Designing a minibinder for a Nocardia YbaB/EbfC protein

The target is a YbaB/EbfC DNA-binding family protein from Nocardia.

Target sequence: MSTDFETLHETARARLDTLRRLEDSLTALRVTHTDASGAITITVDAGAKLLDIALTQAISEMTPDEFGRALVETAALAARRALAGRAALVTEFNAEMNE

Starting binder: SRLLERFRRAAMRIISSLMEEAAESGSSPESFLALVRSLYSPPRGNGPAGAVADQIRRAYRAFIRNDPEAAEEVEREL

Predicted structure:
């Protein structure tokens, strides 16, 4: 009787810990991506929210079209990696919850 | 420099707005990448993607030409 109740309580605690670790991991997730030229660096979070753009003076060596493509491509690649990282954390969480 | 920082801030607003719009559409990472690559399609469509490319180009030109009036004009649209 008491052994079964304590096992249920330990299982519930373990699952709450797993959920907390997922939340902590998602909150801490950052992806930083730099374009091929090194002139543009973008940082995003797990929701692909833009956190920062860092630019160097090297951007002045680009044409307007080159810059625009590099900027938006760098942002898109950073977002893709962040969302993929988020999906991997969720998949890991789901696997742990089904143990 | 102050001018580079001003441009960086404008770029932040433009890109943040684009990414928020993509997220509202329920876009996958690959759909967002496809949207990005369509930004420099001919502007005949006059859709939001064309507007974003125009804003980026104008902000960049204002920075390169050291043209604070042009920079302010772009910023008023953001």
């Amino acid at each position: 009787m008491s052994t079964d109740f304590e096992t249920l309580h330990e299982t519930a605690r373990a699952r709450l810990d797993t959920l907390r670790r997922l939340e902590d991991s998602l909150t801490a997730l950052r992806v930083t991506h730099t374009d091929a030229s090194g002139a543009i660096t973008i940082t995003v979070d797990a929701g692909a929210k833009l956190l920062d753009i860092a630019l160097t003076q090297a951007i002045s060596e680009m044409t307007p079209d080159e810059f625009g493509r590099a900027l938006v491509e760098t942002a898109a690649l950073a977002a893709r990696r962040a969302l993929a990282g988020r999906a991997a954390l969720v998949t890991e969480f789901n696997a742990e919850m089904n143990e | 420099s102050r001018l580079l920082e001003r441009f960086r801030r404008a770029a932040m607003r433009i890109i943040s707005s684009l990414m928020e719009e993509a997220a509202e559409s329920g876009s996958s990472p690959e759909s967002f990448l496809a949207l990005v690559r369509s930004l420099y399609s001919p502007p005949r469509g006059n859709g939001p993607a064309g507007a974003v490319a125009d804003q980026i180009r104008r902000a960049y030109r204002a920075f390169i030409r050291n043209d604070p009036e042009a920079a302010e004009e772009v910023e008023r649209e953001l």

Every structure here is computed, and every statement about binding is inferred from those models rather than measured.

1. Q: What does S16N/M19A do to the starting binder, the first parent? A: It is predicted to be strongly deleterious. In the parent, helix 1 residues S16 and M19 touch target L50 and A48. Alanine may be too short to replace methionine, but the variant has no reliable pose to confirm this.

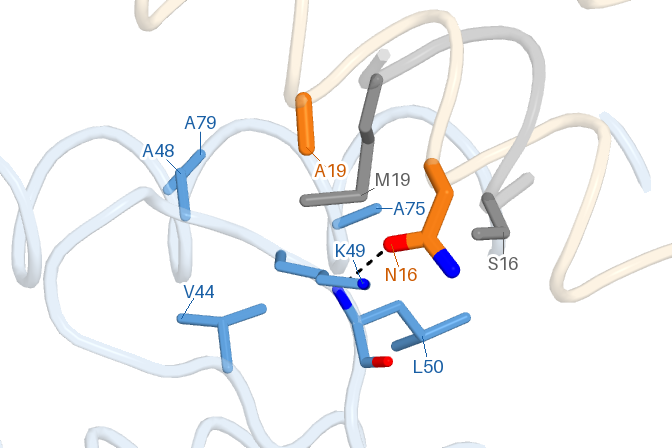
S16N/M19A near target A48 and L50, with old side chains gray, new ones orange and target residues blue. Dashes in these pictures mark polar contacts in a single prediction; the text counts only contacts that most of the models share.

2. Q: How does L33I/I56A/R57Y fare? A: A much weaker binder is expected, with no dependable placement. The parent's L33 meets target A76 and R80, its I56 meets F67 and L71, and its R57 pairs with D65. Shrinking I56 may leave a hydrophobic gap.

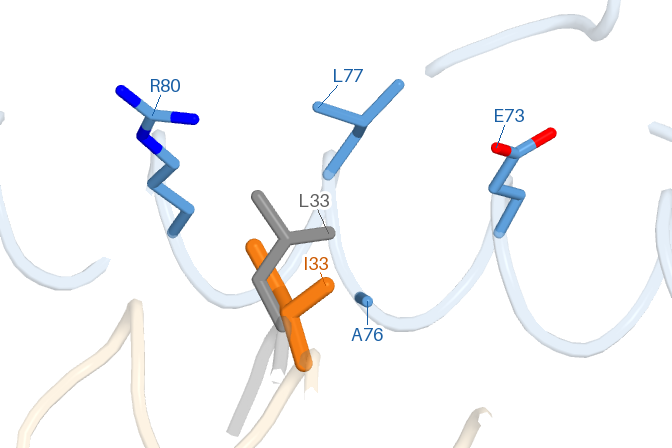
L33I near target A76 and R80.

3. Q: What about F32Q/Y40F/F63L? A: The set is predicted to be very harmful, and its pose is uncertain. Binder F32 and F63 originally contact target A79 and I59. Glutamine makes the first site polar, while Y40F removes the hydroxyl that presumably bonds to the target's R69 backbone.

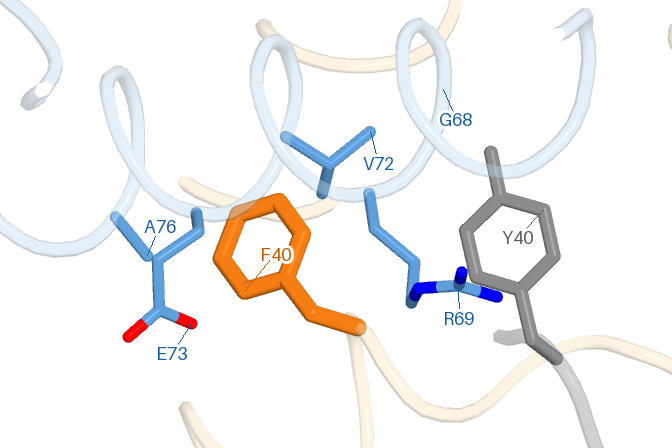
Y40F overlaid on the parent's pose, near target G68 and R69.

4. Q: What follows from M19P/Y60K/R61F? A: Predicted binding is far weaker, with no convincing complex. Proline probably disrupts helix 1. Lysine replaces the binder's Y60, which hydrogen-bonds to the backbone of target I59 and M62 and, like binder R61, rests against P64.

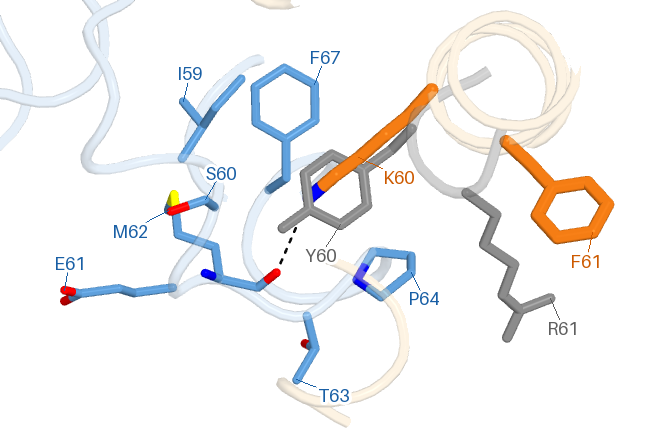
Y60K/R61F near target I59, M62 and P64.

5. Q: How does P29A/I64K compare? A: It is predicted to be highly deleterious. The parent's P29 touches target L83 and its I64 touches S60, at opposite ends of the interface. These modest contacts do not readily explain why the model no longer settles on a pose.

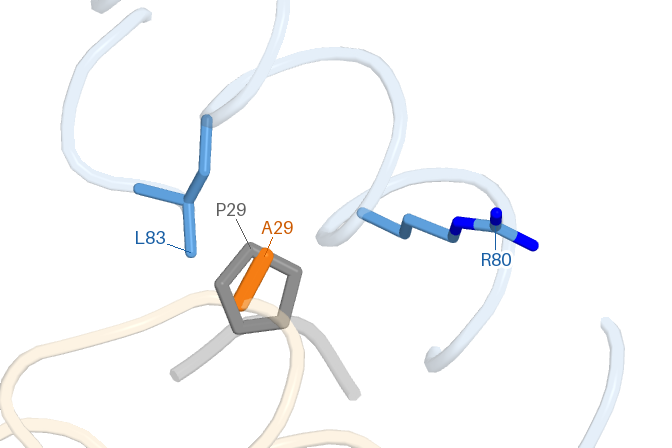
P29A near target R80 and L83.

6. Q: What happens with F7L/R8F? A: The variant is expected to bind much more weakly and cannot be placed reliably. Binder F7 normally lies against target L55, I59 and F67. Binder R8 forms a salt bridge with D52 and a hydrogen bond to the I53 backbone, which a phenylalanine side chain cannot supply.

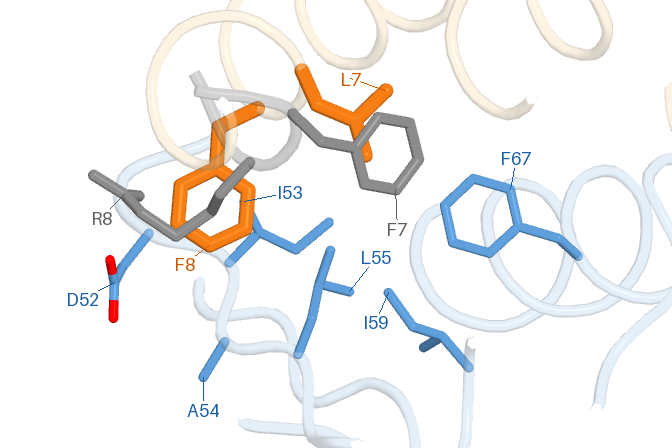
F7L/R8F near target D52, I53, L55 and F67.

7. Q: And I15V/M19E/F63Y? A: Severe harm is predicted, and the docking is unresolved. Valine shortens binder I15, which reaches target L50, I53 and L71, while glutamate brings charge toward A48. Either could spoil this nonpolar patch, and the added hydroxyl near target I59 may contribute.

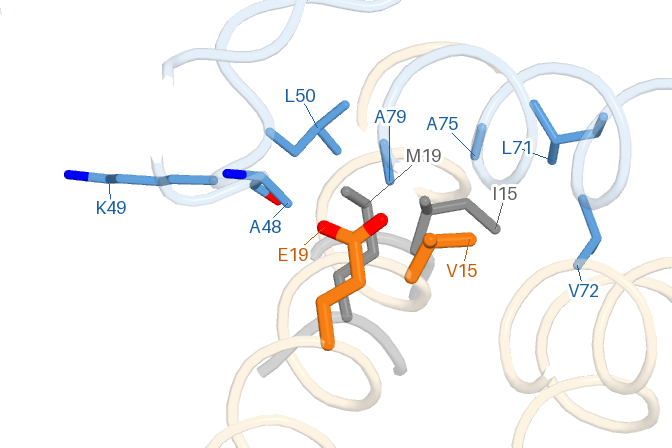
I15V/M19E overlaid on the parent's pose, near target A48, L50 and L71.

8. Q: What is the effect of R8S/Y60W/I64N? A: It is predicted to be strongly deleterious. Binder S8 still touches target L55 but loses the links to D52 and I53. Binder W60 stays on P64 and F67 without tyrosine's backbone hydrogen bonds, and N64 retains the S60 contact. The lost polar bonds are a plausible cause.

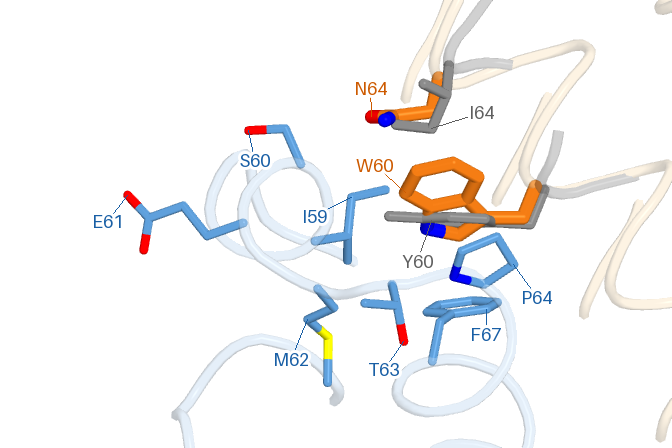
Y60W/I64N near target S60, P64 and F67.

9. Q: Where does E30Y/V36Y lead? A: It gives a far weaker predicted binder with no trustworthy pose. Replacing binder E30 removes a salt bridge to target R80, and tyrosine may be too bulky where binder V36 faces A76.

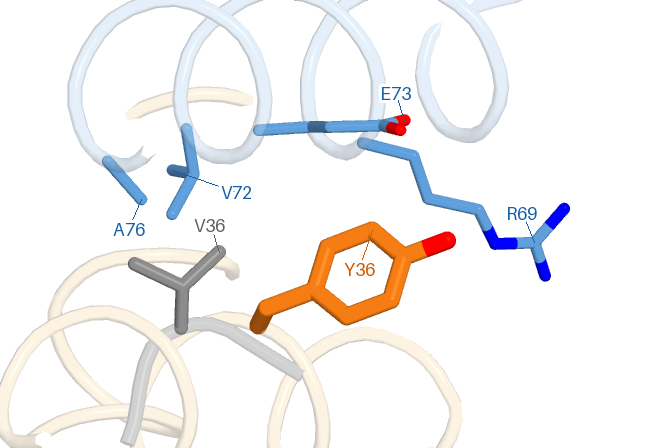
V36Y near target V72 and A76.

10. Q: What does L39R/R57K/Y60N do? A: It is predicted to be neutral, and the parent stays. Binder position 39 makes no lasting contact either way, K57 only grazes target P64 and D65, and N60 keeps just P64. New contacts, from binder L4 and I64 to target I59, may compensate for the lost tyrosine.

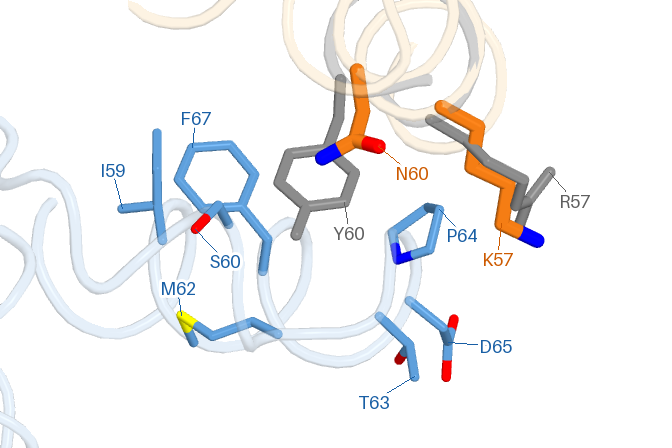
R57K/Y60N near target P64, D65 and F67.

11. Q: How does S1Y/L4D/F63Y perform? A: A much weaker binder is expected. Binder Y1 gains a hydrogen bond to target Q57, but D4 gives up L55 and Y63 gives up I59. Neighboring helix 1 contacts also disappear, suggesting that the new polar bonds do not repay the lost hydrophobic packing.

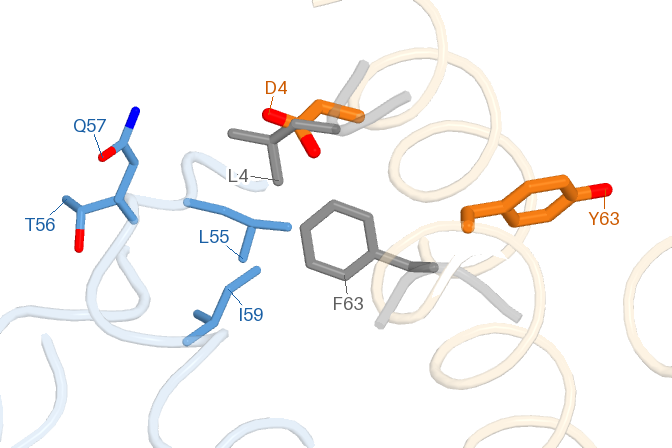
L4D/F63Y near target L55 and I59.

12. Q: What comes of P29K/L33Y/R57Y? A: The combination is predicted to be very harmful, leaving the pose in doubt. Binder lysine brings positive charge near target R80 and L83, Y33 may crowd A76, and Y57 cannot form a salt bridge with D65. Their effects cannot be separated.

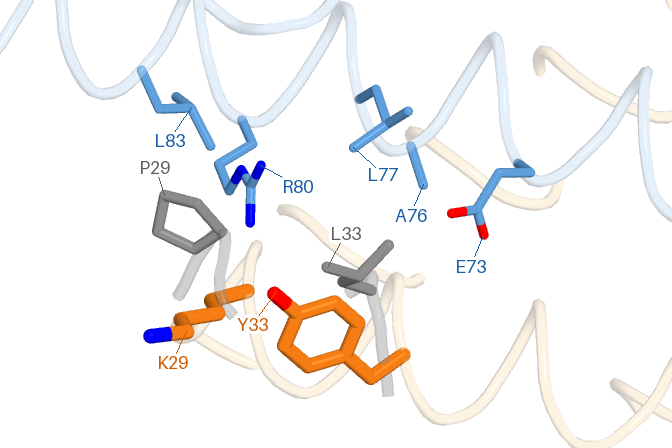
P29K/L33Y overlaid on the parent's pose, near target A76, R80 and L83.

13. Q: What about A11V/L33V? A: This pair is predicted to be beneficial and becomes the parent. Binder A11 only brushes target I53 and L71, whereas V11 sits against F67 and L71. Binder V33 keeps leucine's contacts with A76 and R80. Fuller hydrophobic packing at 11 is a likely explanation, though neither replacement is tested alone.

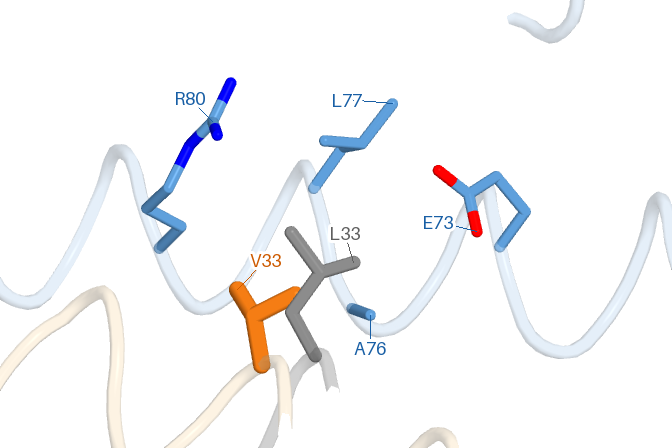
L33V near target A76 and R80.

14. Q: How does L4F/R37E/Y60H compare? A: It is expected to be a weaker binder. Binder F4 extends from target L55 to T56, Q57 and I59, but E37 loses the salt bridge to E73. Binder H60 keeps the backbone bond to I59 and drops that to M62. Facing acidic E73 with another acid may be the main cost.

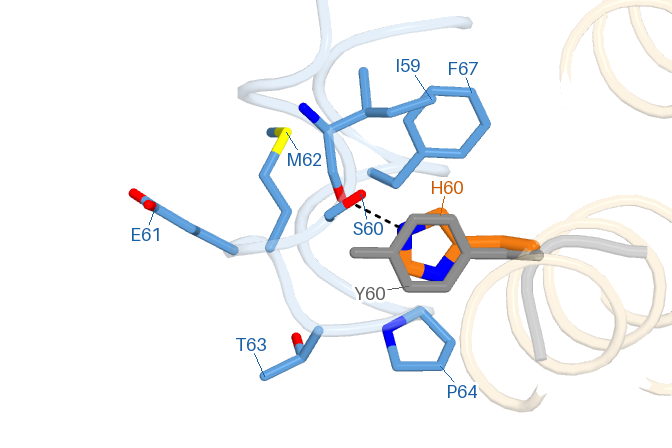
Y60H near target I59, M62 and F67.

15. Q: What happens with I15M/A53R/R57E? A: The set is predicted to be helpful and is carried forward as the parent. Binder M15 keeps target I53 and L71 and trades L50 for V72, while M19 picks up L50 and A75. Binder position 53 still makes no stable contact, and E57 swaps the D65 salt bridge for a nearby like charge. Repacking around flexible methionine may outweigh that repulsion.

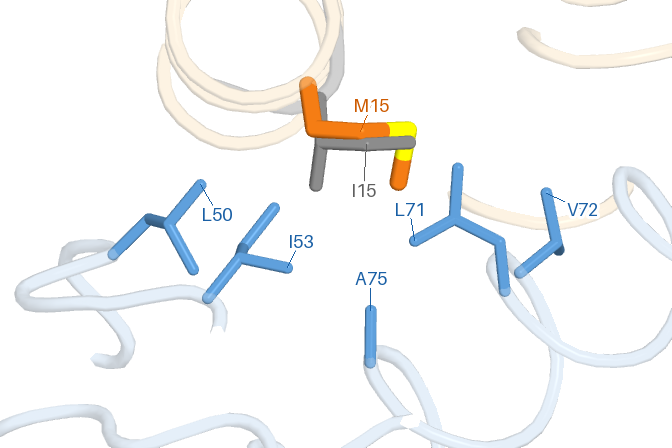
I15M near target I53, L71 and V72.

16. Q: What does Y60H/F63L change? A: It is predicted to be harmless but no gain, so the parent stands. Binder H60 again bonds to the target's I59 backbone and lies on P64 and F67, while L63 preserves the I59 contact. This suggests that these replacements alone do not explain rounds 3 and 14.

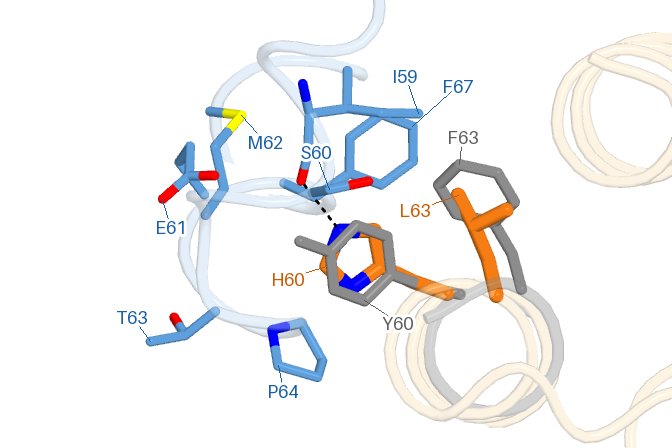
Y60H/F63L near target I59, P64 and F67.

17. Q: And M12L/S16A/E57R? A: The predicted effect is neutral, and the parent is kept. Binder L12 matches methionine's contacts with target L50, D52 and I53, and A16 sits closer against L50. Binder R57 restores the D65 salt bridge without a net benefit, hinting that this pairing matters little.

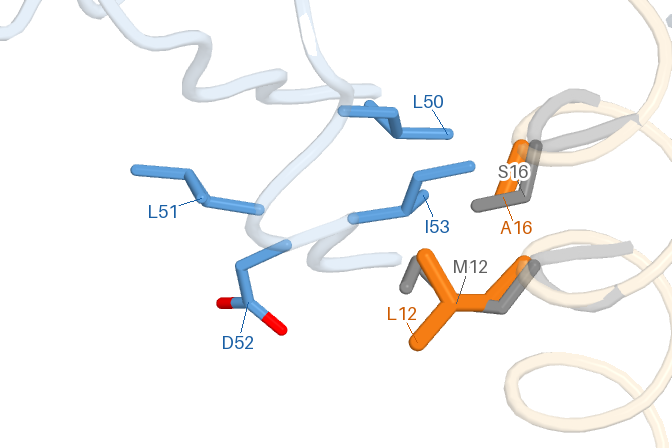
M12L/S16A near target L50, D52 and I53.

18. Q: How does V36L/R37K fare? A: Binding is expected to be about the same, so neither replacement is adopted. Binder L36 packs more fully, against target A75 and A76. Binder K37 keeps the E73 salt bridge but approaches positive R80, and binder P29 and V33 lose contacts, so gains and losses may cancel.

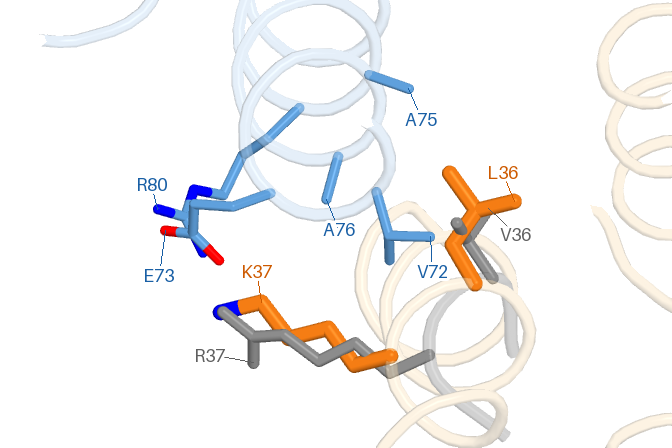
V36L/R37K near target E73, A76 and R80.

19. Q: What follows from M15R/Y60L? A: It is predicted to be strongly deleterious, with no credible pose. Arginine puts charge where binder M15 meets the target's nonpolar I53, L71 and V72, a likely penalty. Leucine also removes binder Y60's hydrogen bonds, although round 10 tolerates their loss.

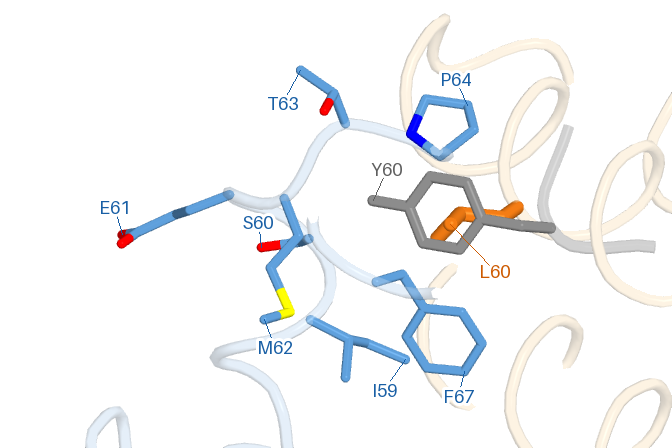
Y60L near target I59, M62 and F67.

The best design comes from round 15 and carries A11V/I15M/L33V/A53R/R57E. It has a confidently modelled interface and is expected to be a much stronger binder than the start.

Final binder: SRLLERFRRAVMRIMSSLMEEAAESGSSPESFVALVRSLYSPPRGNGPAGAVRDQIERAYRAFIRNDPEAAEEVEREL

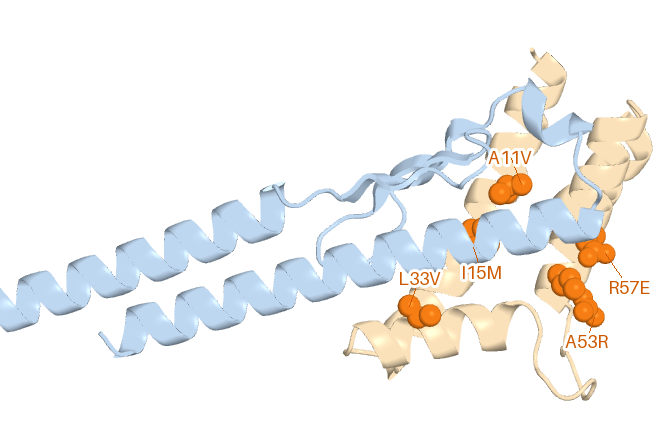
The final complex, with the target pale blue, the binder pale orange and side chains that differ from the start as orange spheres.

What does this target want from a binder? The predictions favor hydrophobic side chains at binder positions 4, 7, 11, 12, 15, 19 and 56, covering target L50, I53, L55, I59, F67, L71 and V72. Valine at 11 and methionine at 15 appear in the improving rounds. On binder helix 2, the models favor P29, F32, a compact V33 and Y40 along the target helix from G68 to A84.

The favored polar partners are binder R8 for target D52 and the I53 backbone, and arginine or lysine at 37 for E73. Binder Y60 supplies both packing and backbone hydrogen bonds, though histidine and asparagine are tolerated in some combinations. Position 57 accepts either charge, and 63 takes phenylalanine or leucine.

The predictions argue against charge at binder 4, 15 or 19, proline at 19, tyrosine at 33, 36 or 63, an acid at 37, and losing R8. Every round combines replacements, so these preferences remain inferences.